# Mutating a minibinder against a bacterial cytoplasmic protein

The target is a bacterial cytoplasmic protein, or possibly one domain of it.

Target sequence: MTKDRATSYREGIEMDYPVATNTKIYAGSLVCVNGNGFVVPGADTAGHKFIGVALEQVDNDPGANGAKSLRVRRTGVFEFDAVSITQAMVGDPMYAVDDHTFDDAGGPTNDIKVGILVKYVSATQGWIDVGR

Starting binder: SRERMRRFLESLTFQEVQEEVRKYRNAFIAYFRRHPGGSPKLVQQMQELKKHMRQYKQRYQRLKRQGLPAERLPPSESLIDAAYNFMVEFRRQ

Structure prediction before any mutation:
């Protein structure tokens, strides 16, 4: 660059994303994008990438890819279900299992990181710092 | 039986073993949604299964990095035992 750039900006805490074909998303769920970049429910699916927590219900079934959009919160601390976690795992990365469940690195996951465990509640529940 | 579990798991590829362990994980999740008070013993058995699955995955990844055949890496005795012990404990629920 040879001079200052007037770069466009947003806070970026919430963003809208196109929903995959024949897909329903529930408010409060973990969401990913598939290999083509369309929103799908959070799941342990190889090739999917985590993007945040759904802020609304969107029913795109039936529907083509991107026929409806979903508002997603990309940051924040949220409580989800866990698979046999321990107190010692606070500070560890956590990975998607389904649209409201996470597992630690020892789990049989495809390693789709959803965030960091910031508070242990029980072996089956914890708070995740999403997007980290 | 334990021996039937061994024969089954030893017949599988790495990816197929991982899918079987995912079925146990999914059973664990479904159980605790119906029974929030839970079962400390089932929690412990899931932790043991995950421990041995992690070790198996690490060995698989090591072979892959070395360019060696990895898909037929047999599961360890400890992983077979952990899978069997989880199944037995789950049935007691």
């Amino acid at each position: 660059m040879t001079k200052d750039r007037a770069t466009s900006y947003r806070e970026g805490i919430e963003m809208d994303y196109p929903v995959a074909t024949n897909t329903k998303i529930y408010a409060g769920s973990l969401v990913c994008v598939n290999g083509n970049g369309f929103v799908v429910p959070g799941a342990d699916t190889a090739g999917h990438k985590f993007i945040g927590v759904a802020l609304e219900q969107v029913d795109n079934d039936p529907g083509a890819n991107g026929a409806k959009s979903l508002r997603v919160r990309r940051t924040g601390v949220f409580e989800f279900d866990a698979v046999s976690i321990t107190q010692a795992m606070v500070g560890d990365p956590m990975y998607a299992v389904d649209d409201h469940t996470f597992d630690d690195a020892g789990g049989p996951t495809n390693d789709i990181k959803v965030g960091i465990l910031v508070k242990y509640v029980s072996a089956t529940q914890g708070w995740i710092d999403v997007g980290r | 039986s334990r021996e039937r579990m061994r024969r089954f798991l030893e017949s599988l590829t790495f990816q197929e073993v991982q899918e079987e362990v995912r079925k146990y994980r999914n059973a664990f999740i479904a159980y605790f949604r119906r029974h929030p008070g839970g079962s400390p013993k089932l929690v412990q058995q899931m932790q043991e299964l995950k421990k041995h699955m992690r070790q198996y995955k690490q060995r698989y990844q090591r072979l892959k990095r070395q360019g060696l055949p990895a898909e037929r890496l047999p599961p360890s005795e400890s992983l077979i035992d952990a899978a069997y012990n989880f199944m037995v404990e789950f049935r007691r629920q």

All structures and changes in binding described here are a model's predictions, not laboratory measurements.

Round 1. K51A makes the binder more likely to bind than the starting design, by the model. Position 51, in helix 3, has no lasting contact with the target as either lysine or alanine. Alanine suits helices, but the contacts do not explain the gain. This variant becomes the reference.

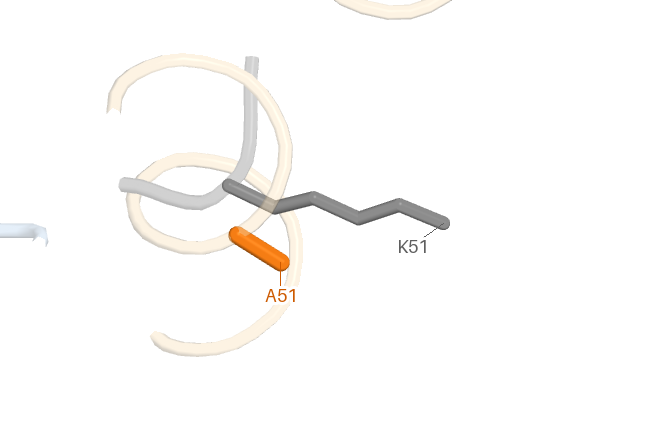
K51A, with no target residue near enough to draw; close-ups show the old side chain in gray, the new in orange and target residues in blue. The close-ups each come from a single predicted structure, whose polar contacts are dashed; only those that persist from model to model count as bonds in the text.

Round 2. With K57R, the model rates binding less likely. Lys57, in helix 3, forms a salt bridge with target Asp111 and hydrogen bonds to the backbone of Ala105 and Gly107. Arginine keeps only the salt bridge, and binder Arg22 loses contacts with target Pro108 and Asn110. Lysine's compact tip probably fits this loop better.

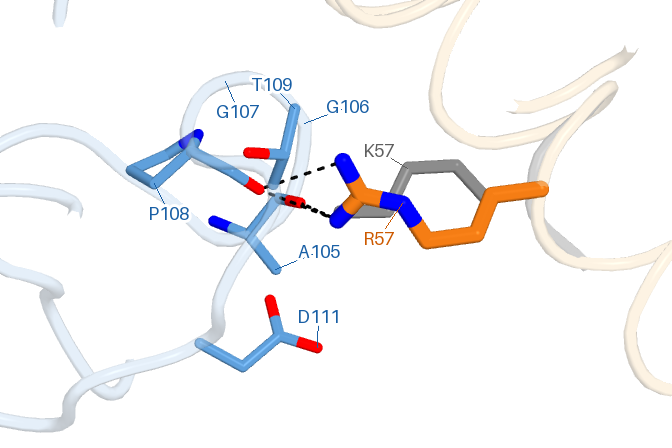
K57R beside the target's Ala105 to Thr109 and Asp111.

Round 3. Q47R lowers the predicted likelihood of binding. Both side chains rest against target Ser84 and Thr86 from helix 3, but the mutant trades a backbone hydrogen bond with Ser84 for a bond to the Ile85 backbone. Binder Lys50 also stops packing against Ser84, suggesting that the longer arginine disturbs the local fit.

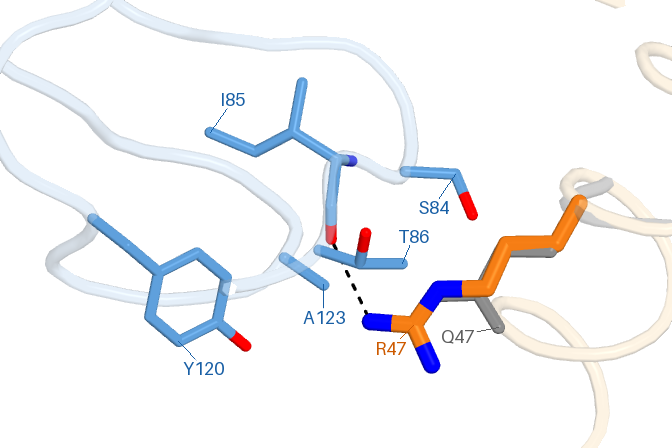
Q47R near target Ser84, Ile85 and Thr86.

Round 4. The V21W variant is less likely to bind, according to the model. Val21, in helix 2, lies against the ring of target Pro108. Tryptophan instead packs and hydrogen bonds at Gly107, while binder Arg22 loses its hold on target Asp44 and Pro108. The indole seems too bulky for valine's place.

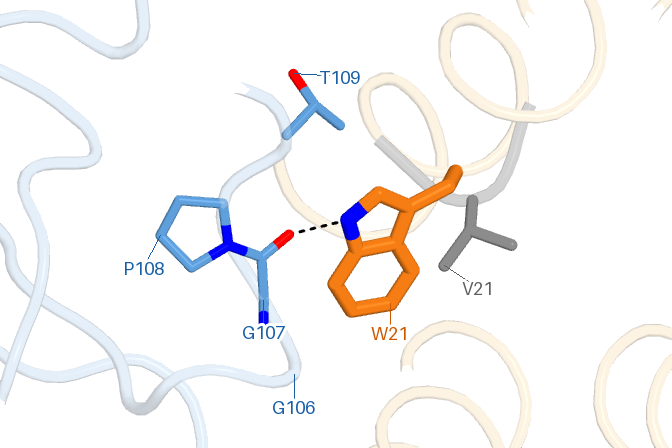
V21W beside target Gly107 and Pro108.

Round 5. R33Q leaves the binder less likely to bind in the model. From helix 2, Arg33 pairs with target Asp98, packs against His100 and hydrogen bonds to His100 and Thr101. The shorter, neutral glutamine retains only the His100 hydrogen bond, so both charge and reach appear useful.

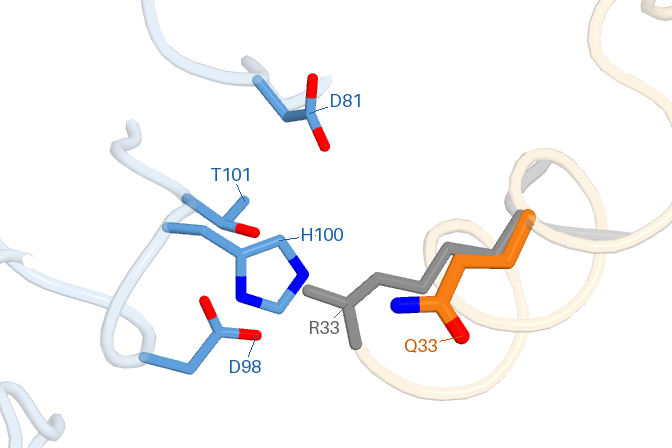
R33Q with target Asp81, Asp98, His100 and Thr101.

Round 6. K50R makes binding far less likely, by the model. Lys50, in helix 3, bridges to target Asp103 and Asp104, hydrogen bonds to the backbone of Val83 and Ser84, and packs against Ser84, Gly106 and Gly107. The mutant cannot be placed reliably on the target, so its contacts are unknown. A site this enclosed may suit a small ammonium group but not a broad, flat guanidinium.

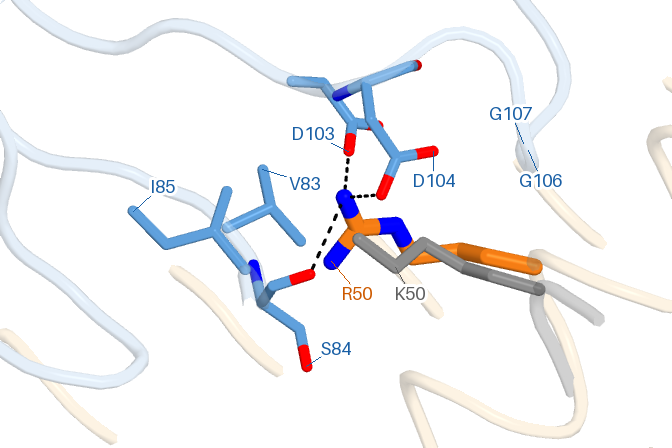
K50R among target Val83, Ser84, Asp103, Asp104, Gly106 and Gly107.

Round 7. The model judges R25K less likely to bind. Arg25, in helix 2, forms a salt bridge with target Asp44, hydrogen bonds to the Pro108 backbone and lies along Val83, Val97 and Pro108. Lysine pairs with Asp103 instead, giving up Asp44, Val97 and the hydrogen bond. Here arginine's length and multiple hydrogen bond donors seem to matter as well as its charge.

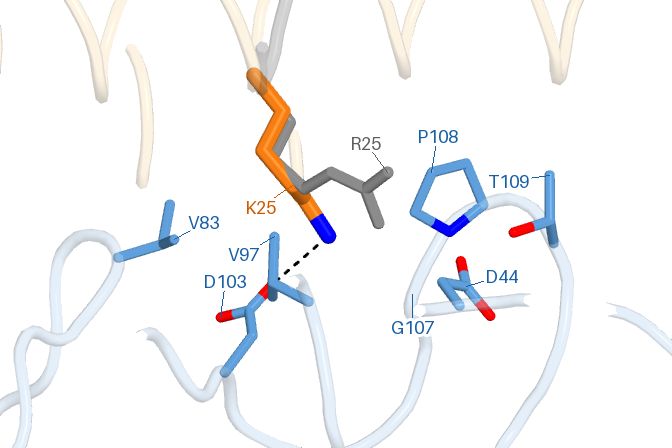
R25K with target Asp44, Val83, Val97, Asp103 and Pro108.

Round 8. After F28V, the predicted chance of binding falls sharply. The Phe28 ring, on helix 2, covers target Val83, Ser84 and Thr124, whereas valine makes no persistent contact. Binder Arg25, Val43 and Met46 lose contacts too, so the ring probably helps seat both helices.

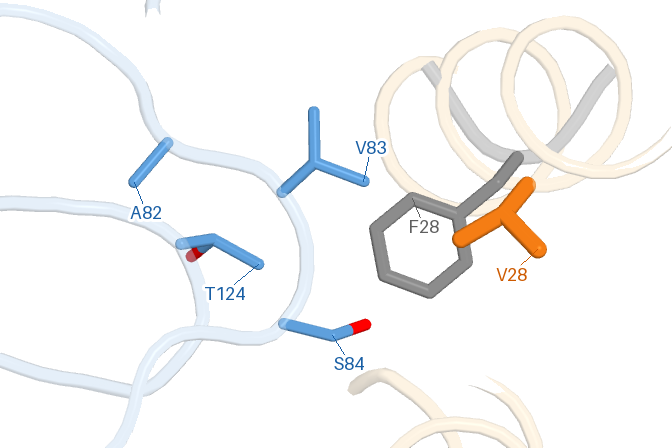
F28V facing target Val83, Ser84 and Thr124.

Round 9. I29H is far less likely to bind, in the model's estimate. Ile29, in helix 2, nestles against target Val83 and Thr101, and the histidine variant has no dependable predicted position on the target. A flat, polar ring may be a poor substitute for a branched hydrocarbon on this surface.

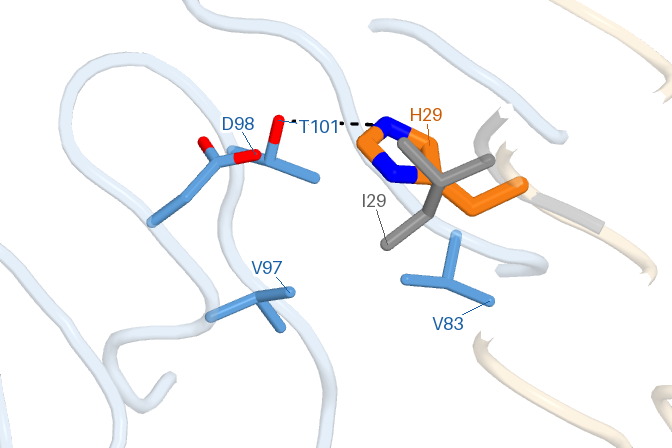
I29H near target Val83, Val97, Asp98 and Thr101.

Round 10. V43T reduces the modelled likelihood of binding. Threonine keeps the backbone hydrogen bond that Val43, in helix 3, makes with target Ser84, but loses the packing against Ala123. Binder Gln18 and Val21 also leave target Pro108. Since the two side chains are similar in shape, replacing a methyl with a hydroxyl is the likely cost.

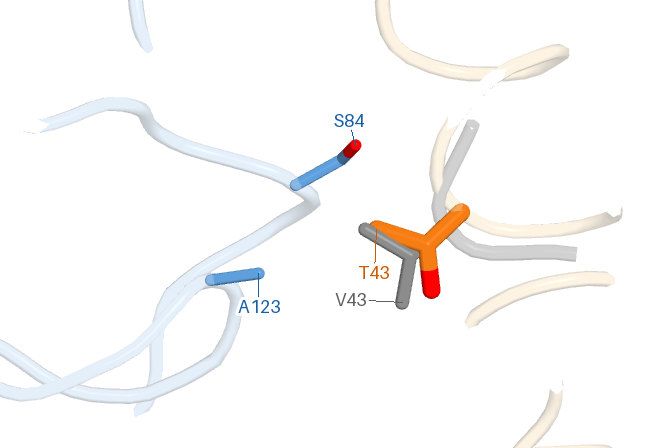
V43T beside target Ser84 and Ala123.

Round 11. For V88E, the model finds binding less likely. Neither residue at this helix 4 position stays in touch with the target, yet binder Gln18 and Val21 lose target Pro108, and Arg22 loses target Asp44. The new charge may alter the binder's own packing, though the contacts cannot establish this.

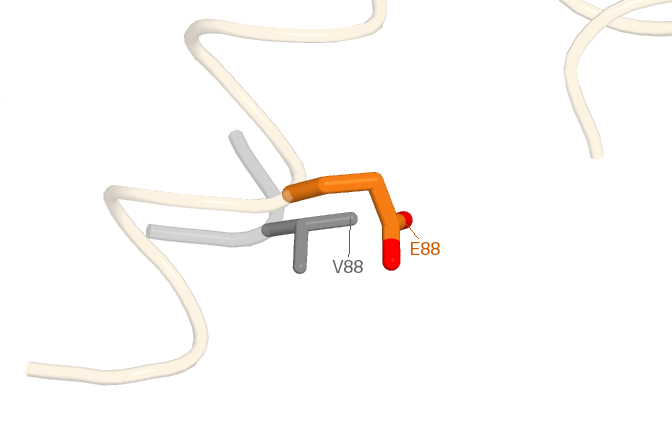
V88E, with no target residue close enough to show.

Round 12. Binding becomes more likely with F8R, by the model. Position 8, in helix 1, has no steady contact with the target before or after, so the interface offers no explanation. The mutation joins K51A in the reference.

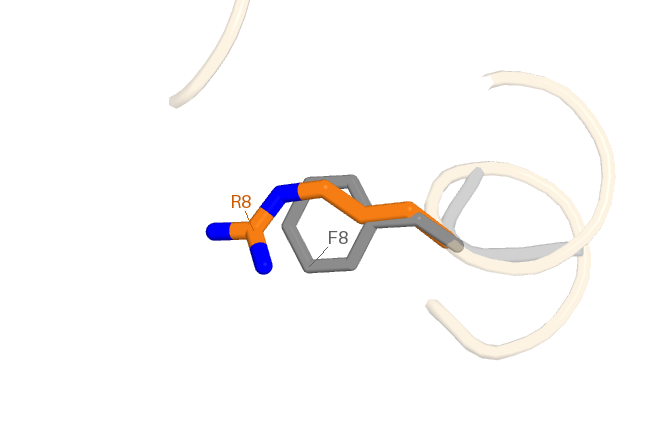
F8R, too far from the target for any of its residues to be drawn.

Round 13. V43L makes the design much less likely to bind in the model. Leucine preserves the backbone bond to target Ser84 and the packing on Ala123, and adds packing on Ser84. However, binder Gln18 and Val21 slip off target Pro108, as they do with threonine. The extra bulk may shift the whole binder. Together, the two mutations suggest that both valine's size and its nonpolar character count.

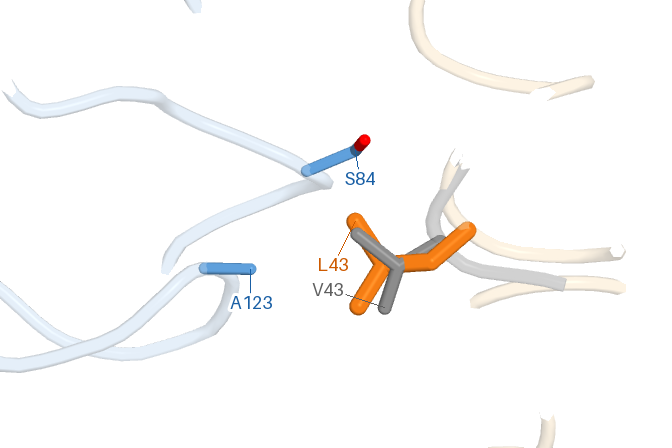
V43L against target Ser84 and Ala123.

Round 14. Q45K raises the predicted likelihood of binding. This helix 3 position has no stable target contact in either form. Elsewhere, binder Gln47 gains a hydrogen bond to the target's Ile85 backbone, and Arg54 a salt bridge to target Asp104. Both contacts also appear in poorer variants, so they are an uncertain explanation. Q45K is carried forward.

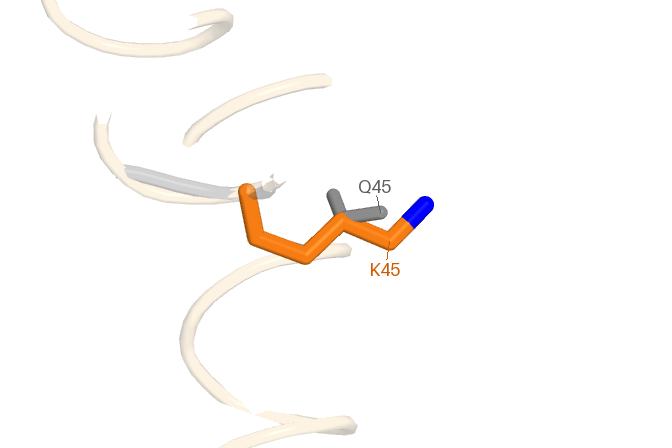
Q45K, with no target residue within drawing range.

Round 15. By the model, F32L is less likely to bind. Phe32, in helix 2, rests on target Thr124, which leucine only grazes. Binder Arg33 gains a salt bridge to target Asp81, but Phe28 loses its packing on Ser84 and Arg25 its packing on Pro108. The larger ring probably supplies reach that leucine lacks.

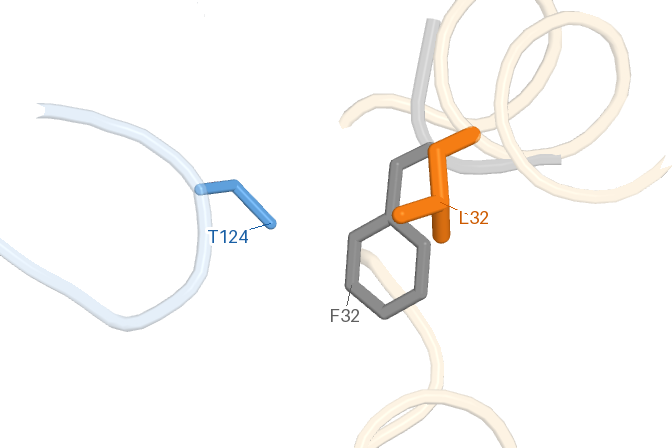
F32L next to target Thr124.

Round 16. With I29Y, the modelled chance of binding drops steeply. Isoleucine's contacts with target Val83 and Thr101 give way to a complex too uncertain to interpret. As histidine fares similarly, this site probably has little tolerance for rings bearing polar groups.

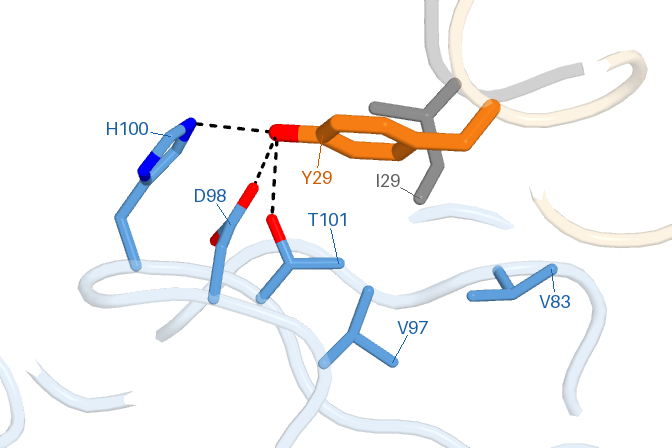
I29Y near target Val83, Val97, Asp98, His100 and Thr101.

Round 17. R22A gives a binder that the model considers more likely to bind. Arg22, in helix 2, has a salt bridge with target Asp44 and hydrogen bonds to Asn110 and the Pro108 backbone. Alanine sheds these and keeps only the packing against Pro108. The lost contacts do not explain the gain, although binder Arg25 still pairs with Asp44, perhaps making another arginine there unnecessary. R22A enters the reference.

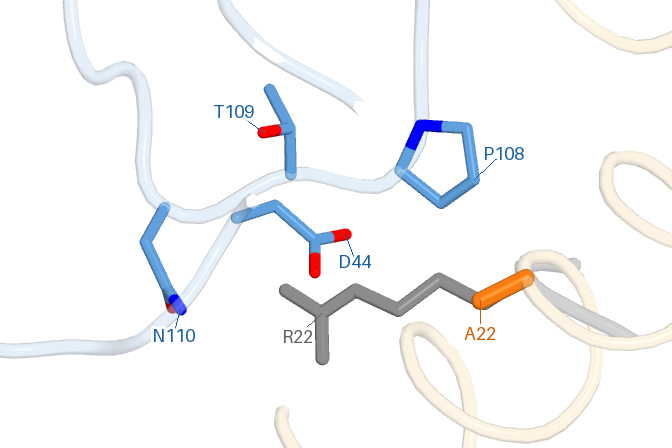
R22A with target Asp44, Pro108, Thr109 and Asn110.

Round 18. Q18N leaves the design far less likely to bind, the model predicts. Both residues at this helix 2 position merely brush target Pro108 and Thr109, but binder Val21, Ala22 and Arg25 all lose their packing on Pro108. Asparagine is less favorable in helices than glutamine and may unsettle this stretch.

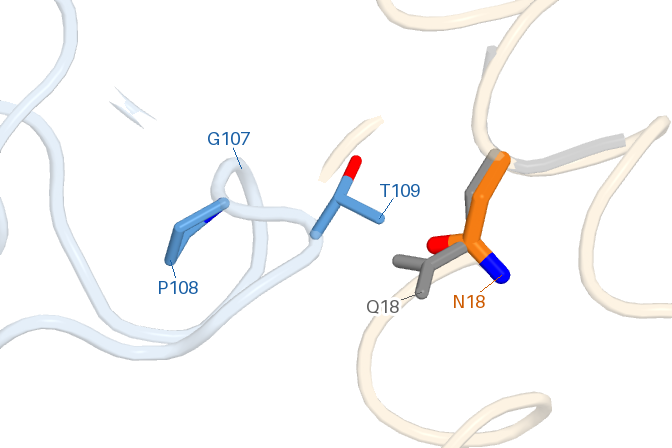
Q18N beside target Gly107, Pro108 and Thr109.

The best design is the reference from round 17, F8R/R22A/Q45K/K51A. By the model, it is far more likely to bind than the starting design, and its interface is predicted with confidence.

Final binder: SRERMRRRLESLTFQEVQEEVAKYRNAFIAYFRRHPGGSPKLVQKMQELKAHMRQYKQRYQRLKRQGLPAERLPPSESLIDAAYNFMVEFRRQ

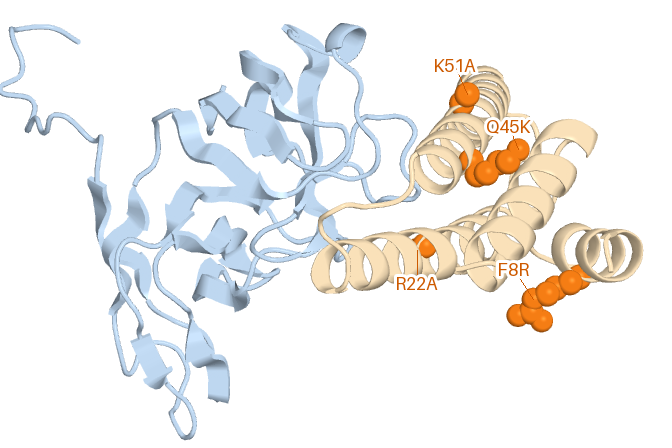
The final complex, with the target in pale blue, the binder in pale orange and the mutated side chains as orange spheres.

For this target, the predictions favor closely fitted nonpolar side chains on helices 2 and 3, accompanied by particular basic residues. Binder Phe28, Ile29, Phe32 and Met46 cover the target surface formed by Val83, Ser84, Thr101 and Thr124, with aromatic rings preferred at 28 and 32 and a branched aliphatic side chain at 29. Small nonpolar residues suit binder positions 21 and 22, against target Pro108, and 43, against target Ala123. Glutamine is preferred over the alternatives tried at binder positions 18 and 47.

The target's aspartates call for positive charge of the appropriate shape. The model favors arginine at binder positions 25 and 33, facing Asp44 and Asp98, and lysine at 50 and 57, where backbone hydrogen bonds accompany salt bridges to Asp103, Asp104 and Asp111. It disfavors swapping lysine and arginine at binder positions 25, 50 and 57, added bulk at 21 or 43, polar rings at 29, a hydroxyl at 43 and glutamate at 88. The predicted gains come from shortening binder residue 22 and from mutating positions 8, 45 and 51, outside the contact surface, with the central contacts left intact.